The target is the bacterial ribonuclease VapC: MNDYVLDTSALLAYIENEEGAEEVETLLVNALEDTNTIYISTVTAIEILYISIKEQGNAVAEDRLKLIEDLPLFQEPLSKELIRIVGEIKASKAMSFADACIAGLAKFRNAVLVHKDPEFEQIEEEVKQFKLKYKKNR

The starting binder is a nanobody, numbered sequentially along its chain: QVQLVETGGGLVQPGGSLRLSCTASGFTLSSYTTTWYRQAPGKQRELVAVIFSIGGKTNYTDSVRGRFTISRDNTKNMVYLQMNSLKPEDTAVYYCNVYSEGSWGQGTQVTVSS

A model of the two together, with the target as the first chain:
């Protein structure tokens, strides 16, 4: 039984019905069944808000915040416990502050990081990952 | 704030069918992920079915898959649970819920007995 962190890209894949949406939906159903916990950083909610405002306007962005509250997701604020973890990741990896926060949350919760962002390849040895863009035939 | 009302429960013989209804006052159900849960005496509440707000996709717990169908009628602002091939283990109080709210209504009793 694993717990999960959804990166911003994974949550957007669900919201916009992109490739990977079905995998995220399976995790959401499992969370409704209480078989695992899905976390998101509050940073993810912030990113969805500003991406949606810039690309589609305030009404869509507000609808998406309501959608996030509608889903079985536990929003984790940046806490004192995350300072060292996130800071060390940001100092040693070439990733955005937002991605460092999200990766740090996954490390803190010993959770599988679900994403479509190659930036997280830098931390594969520290954080278990589920890459959504994994549909290629062999 | 959000008020959901379940109806349609009753006493039915094994193998029978019931259709539960969930209605809401003051808001539009199609904007929400709606779930049916059930709770038998002395047991924990368990998920039965879900219809997601995005895409209207549906899913079910394994014990009811193929027997129960969740659906939504947006013109009537209703969510339904069609229950076929009912078994005694389906006996429970059934609740519809919108995940974002923490309060539960009274539910509707379904009793399956020979």

All structures and effects on binding described here are computational predictions, not measurements.

Binder Thr33, in CDR1, hydrogen-bonds to target Asp70 through both backbone and side chain. What does Thr33Phe do? The change is predicted to be severely damaging, and no reliable pose emerges. Phenylalanine lacks threonine's hydroxyl, and this sequence may depend on that polar anchor.

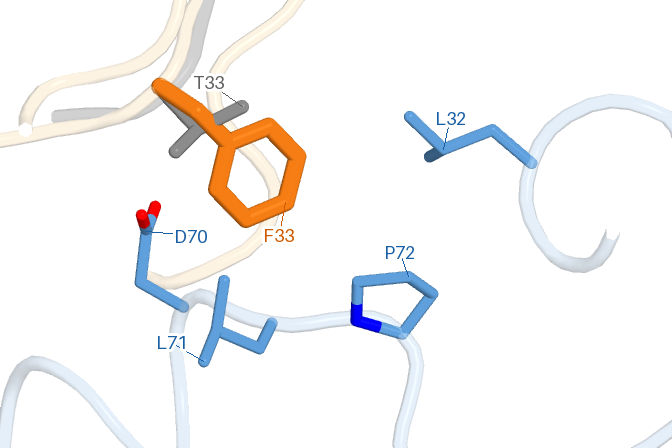
Thr33Phe overlaid on the parent pose, with the old side chain gray, the new one orange, and target Leu32, Asp70, Leu71 and Pro72 blue. These views use one predicted model apiece and draw its polar contacts as dashes; the description keeps to bonds found in a majority of the models.

In the binder's CDR2, Phe52 lies against target Glu25, Leu28, Val29 and Leu32, while CDR3's Tyr99 meets target Leu32, Leu71 and Pro72. How does Phe52Ile with Tyr99Trp fare? The modelled interaction gets much weaker. The binder's placement becomes uncertain, and this design alone cannot show which change is responsible.

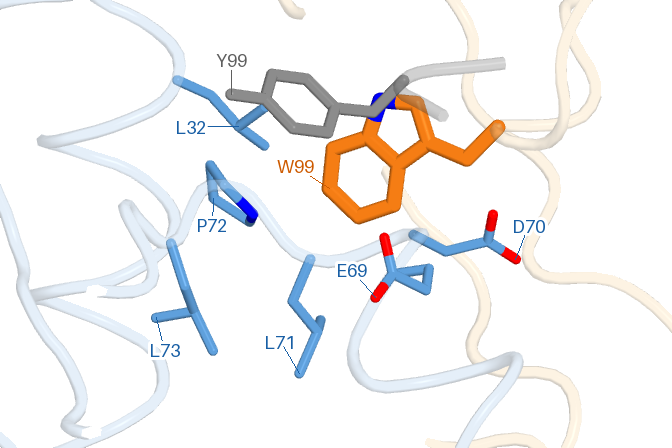
Tyr99Trp beside target Leu32 and Glu69 through Leu73.

What if Tyr99Val alone replaces the ring resting on those same three target residues? This is predicted to diminish binding sharply, again leaving no dependable pose. Valine is hydrophobic but probably too short to reach the patch. The starting binder remains the parent sequence.

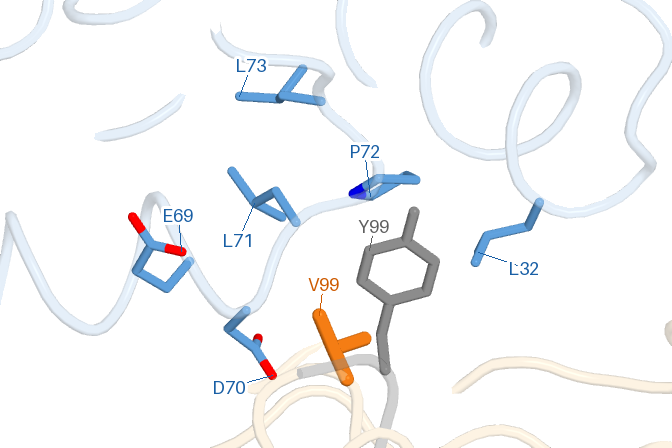
Tyr99Val overlaid on the parent pose, near target Leu32 and Glu69 through Leu73.

Binder Tyr32, in CDR1, only grazes target Asp70. What follows from Tyr32Arg? It is predicted to strengthen binding and enters the parent sequence. Arginine packs against Asp70 and forms a salt bridge, while binder Thr33 and Ser100 gain hydrogen bonds to that residue. Pairing the acid with a positive charge likely steadies this region.

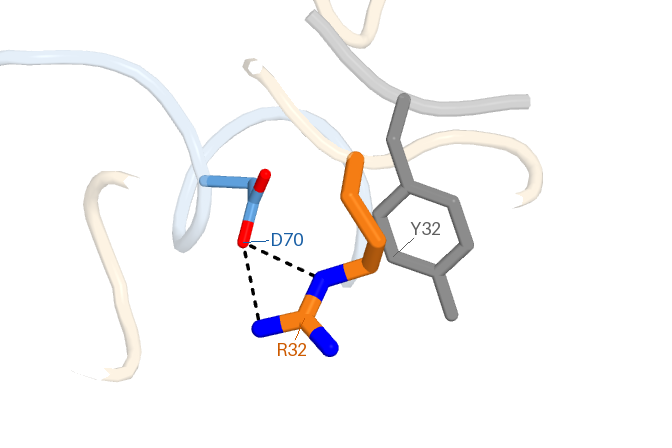
Tyr32Arg with target Asp70.

Next door, binder Ser31 brushes target Leu67 and Asp70. How does Ser31Trp compare? It is predicted to be tolerated, without benefit, and is not kept. Tryptophan spreads over target Lys66, Leu67 and Asp70, so added contact need not mean a better design.

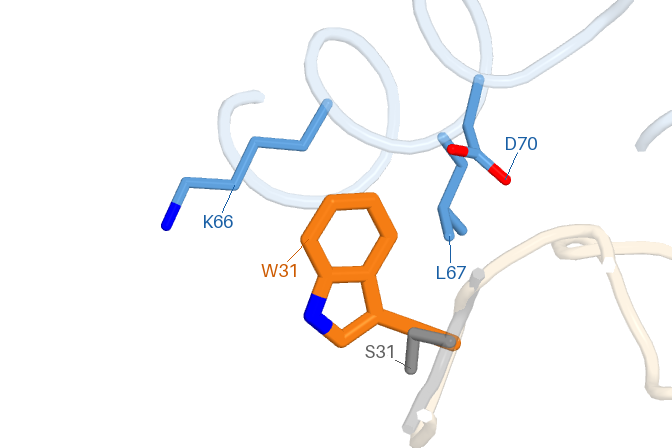
Ser31Trp with target Lys66, Leu67 and Asp70.

Val50, in the binder's CDR2, touches target Leu32. What is the effect of Val50Phe? The modelled interaction gets weaker, and valine stays. The binder adopts another pose in which the ring has no consistent target partner, suggesting that the original arrangement lacks room for it.

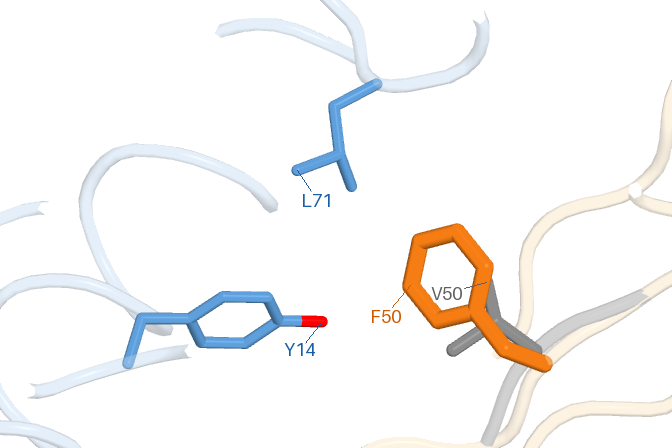
Val50Phe near target Tyr14 and Leu71, with the parent binder overlaid on the new pose.

In the current parent sequence, binder Tyr99 rests on target Leu71 and Pro72. What does Tyr99Trp do by itself? Predicted binding is about unchanged, so tyrosine remains. Tryptophan adds contact with target Leu32 and a hydrogen bond to Leu71's backbone, but neighboring binder residues lose some contacts with Asp70, perhaps cancelling the gain. This casts suspicion on Phe52Ile in the earlier pair, although that parent differed.

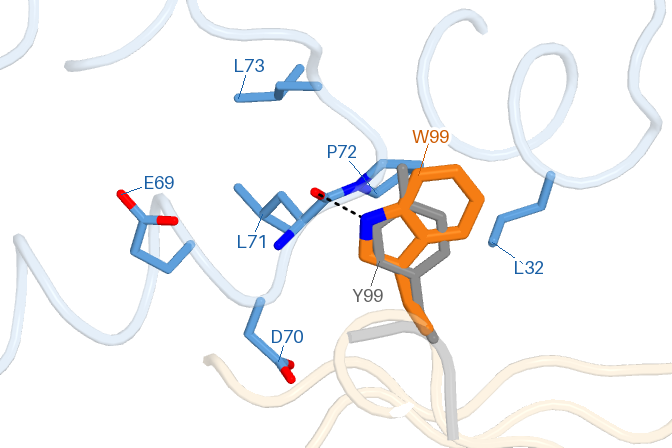
Tyr99Trp against target Leu32 and Glu69 through Leu73.

Binder Arg32 pairs with target Asp70, and CDR2's Ile54 contacts target Tyr14, Ile15, Leu67 and Leu71. Where do Arg32Tyr and Ile54Val lead? Together they are predicted to weaken binding, and both are dropped. The salt bridge disappears, and valine no longer reaches Leu71. Undoing the arginine could account for the decline, leaving valine's own effect unclear.

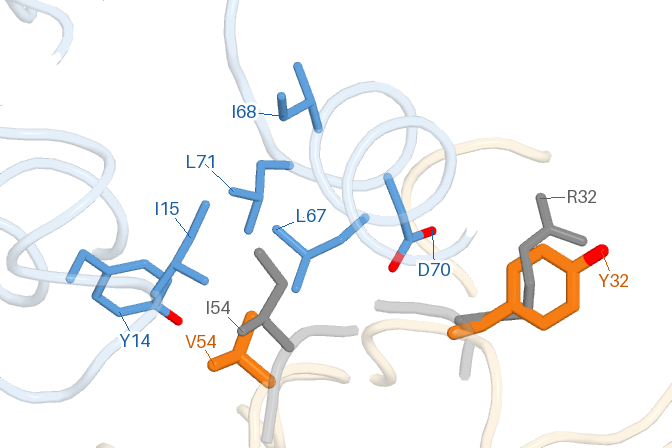
Arg32Tyr and Ile54Val with target Tyr14, Ile15, Leu67, Ile68, Asp70 and Leu71.

Binder Ser31 sits lightly by target Leu67 and Asp70, and CDR2's Thr58 hardly meets target Glu25. What about Ser31Lys with Thr58Lys? The pair is predicted to be damaging and is discarded. Lys31 forms a salt bridge with target Asp63, while Lys58 stays peripheral. Binder Thr35 and Tyr37 lose their hold on target Leu32, and Thr33 loses a hydrogen bond to Asp70, so the new charge pair may come at the expense of the existing fit.

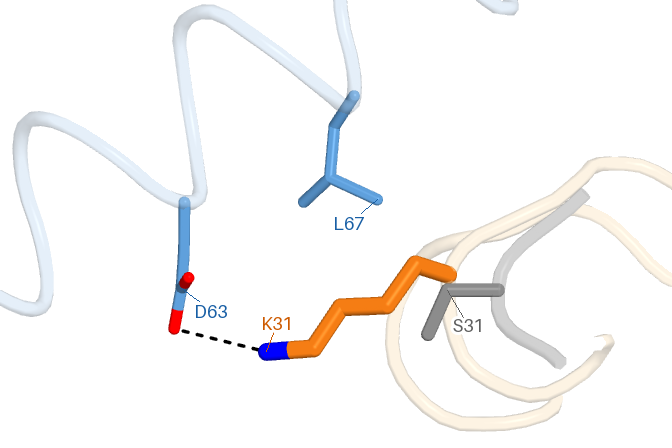
Ser31Lys near target Asp63 and Leu67.

With binder Tyr99 still on target Leu71 and Pro72, how does Tyr99Arg perform? It is predicted to boost binding and joins the parent sequence. Arginine lies along target Asp70 and Pro72 and hydrogen-bonds to Leu71's backbone, though binder Thr33 loses hydrogen bonds to Asp70. It plausibly supplies the reach that valine lacked, plus a charge suited to these acidic surroundings.

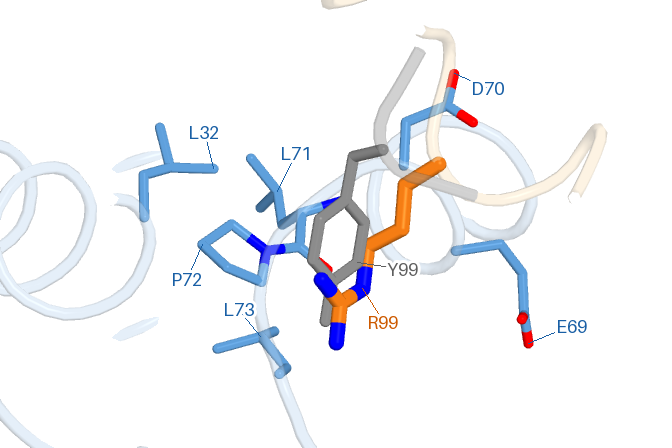
Tyr99Arg beside target Leu32 and Glu69 through Leu73.

Binder Thr33 now only skims target Asp70 and Leu71, and CDR2's Asn59 touches target Val29. What comes of Thr33Phe with Asn59Arg? The modelled interaction gets stronger, and both are carried forward. Phe33 packs against target Leu32, Leu71 and Pro72. Arg59 keeps Val29 and hydrogen-bonds to target Thr26 and the backbone of Glu22, while binder Phe52 and Ser53 engage target Tyr14.

Neither change earns sole credit, but the contrast with the first design is instructive. Threonine now has little to lose, and replacing Tyr99 may have freed the hydrophobic patch for another ring.

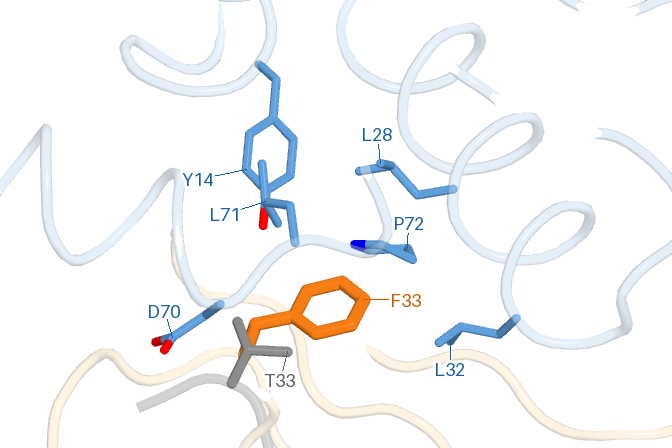
Thr33Phe among target Tyr14, Leu28, Leu32, Asp70, Leu71 and Pro72.

Ser100, in the binder's CDR3, touches target Glu69 and hydrogen-bonds to Asp70. What difference does Ser100Arg make? It is predicted to be tolerated but no better, so serine stays. Arginine forms salt bridges with both acids and contacts target Lys66. The contacts do not explain the lack of gain.

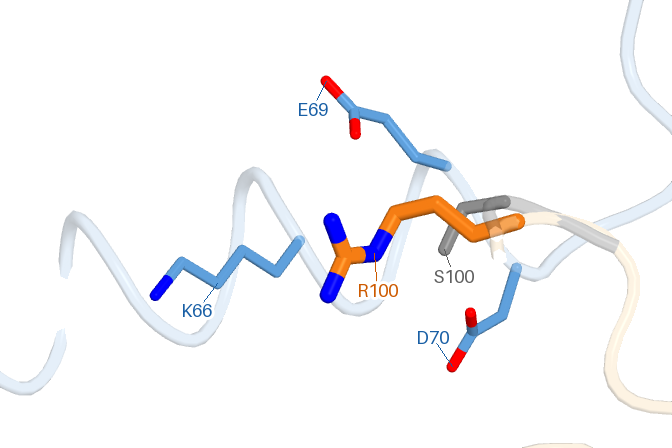
Ser100Arg with target Lys66, Glu69 and Asp70.

Binder Arg59 hydrogen-bonds to target Glu22 and Thr26, and Arg99 to the backbone of target Leu71 and Leu73. What happens with the reversions Arg59Asn and Arg99Tyr? They are predicted to weaken binding greatly, and both arginines are retained. Those hydrogen bonds vanish, and Tyr99 returns to target Leu32, Leu71 and Pro72, the patch Phe33 uses. The rings may compete, as they might have in the first design, but the two reversions cannot be separated.

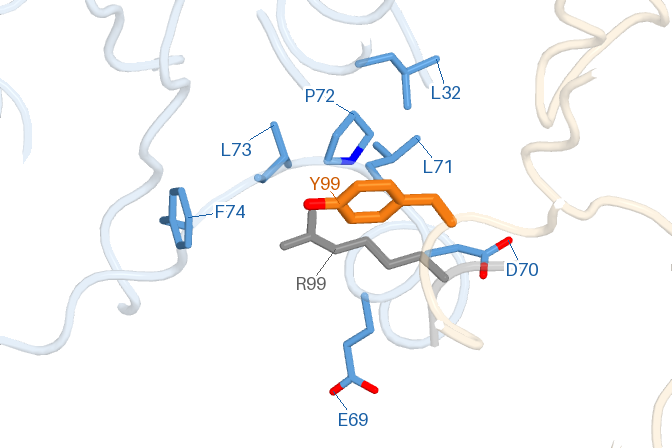
Arg99Tyr near target Leu32 and Glu69 through Phe74.

Binder Phe52 covers target Tyr14, Glu25 and Val29. How does Phe52Gln turn out? Predicted binding falls steeply, and phenylalanine is kept. Glutamine still touches Glu25 and Val29 but loses Tyr14, and binder Ser53 loses its backbone hydrogen bond to that tyrosine. Taken with the earlier isoleucine design, this suggests the site needs a broad aromatic face.

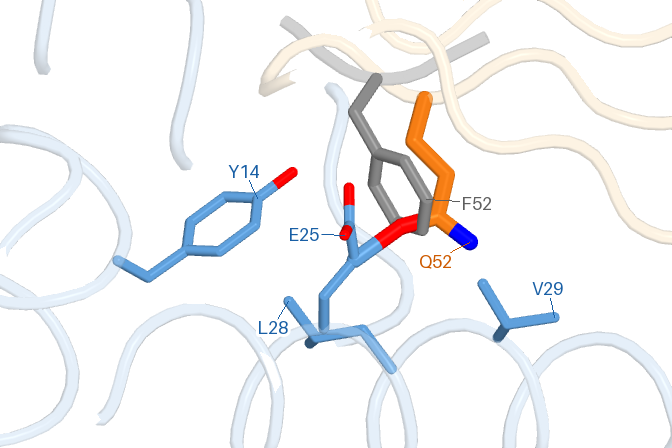
Phe52Gln with target Tyr14, Glu25, Leu28 and Val29.

In the binder's CDR2, Gly55 has no stable target contact, while Lys57 hydrogen-bonds to target Asn17 and forms a salt bridge with Glu25. What do Gly55Gln and Lys57Arg bring? The pair is predicted to be advantageous and is adopted. Gln55 touches Asn17 and hydrogen-bonds to Glu25, and Arg57 keeps lysine's partners while adding a salt bridge to target Glu22. The richer polar network probably helps, though each change's share is unknown.

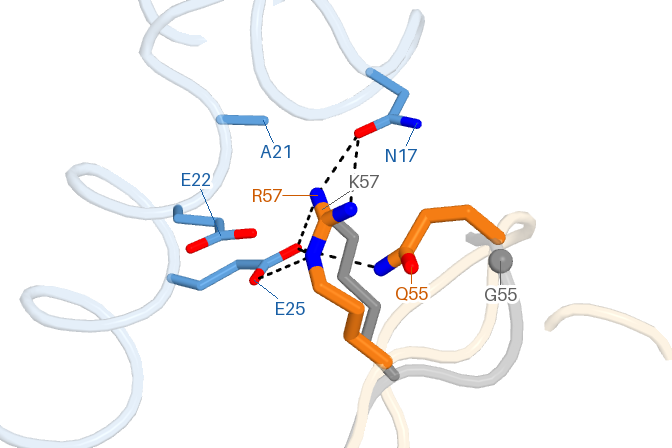
Gly55Gln and Lys57Arg with target Asn17, Ala21, Glu22 and Glu25.

That design is the best overall, with a confidently modelled interface and far stronger predicted binding than the starting nanobody. It carries Tyr32Arg, Thr33Phe, Gly55Gln, Lys57Arg, Asn59Arg and Tyr99Arg.

Its sequence is: QVQLVETGGGLVQPGGSLRLSCTASGFTLSSRFTTWYRQAPGKQRELVAVIFSIQGRTRYTDSVRGRFTISRDNTKNMVYLQMNSLKPEDTAVYYCNVRSEGSWGQGTQVTVSS

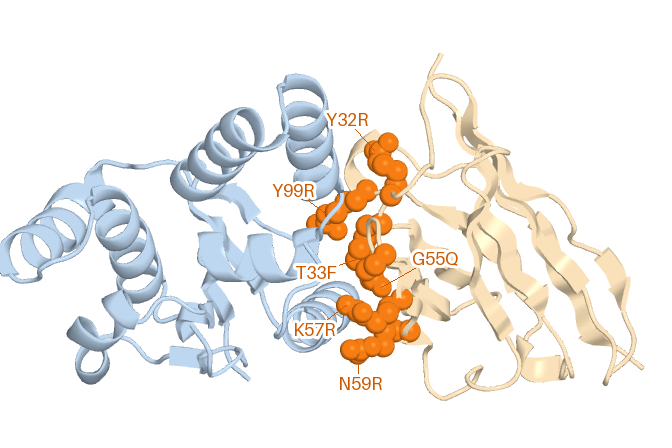
The final complex, with the target pale blue, the binder pale orange, and side chains that differ from the start as orange spheres.

Against VapC, the predictions favor a hydrophobic center flanked by long, positive side chains. Binder Phe52 covers target Tyr14, Leu28 and Val29, Phe33 meets target Leu32, Leu71 and Pro72, and Ile54 rests on target Ile15 and Leu67. On one flank, binder Arg32 and Arg99 address target Asp70 and its neighbors. On the other, binder Gln55, Arg57 and Arg59 offer charge and hydrogen bonds to target Asn17, Glu22, Glu25 and Thr26.

The predictions argue against losing the ring at binder position 52, putting a bulky ring at 50, shortening 99, or using Phe33 alongside Tyr99 and Asn59. Extra contact or charge at binder positions 31 and 100 brings no predicted gain, so a new side chain is best judged by how well the whole interface holds around it.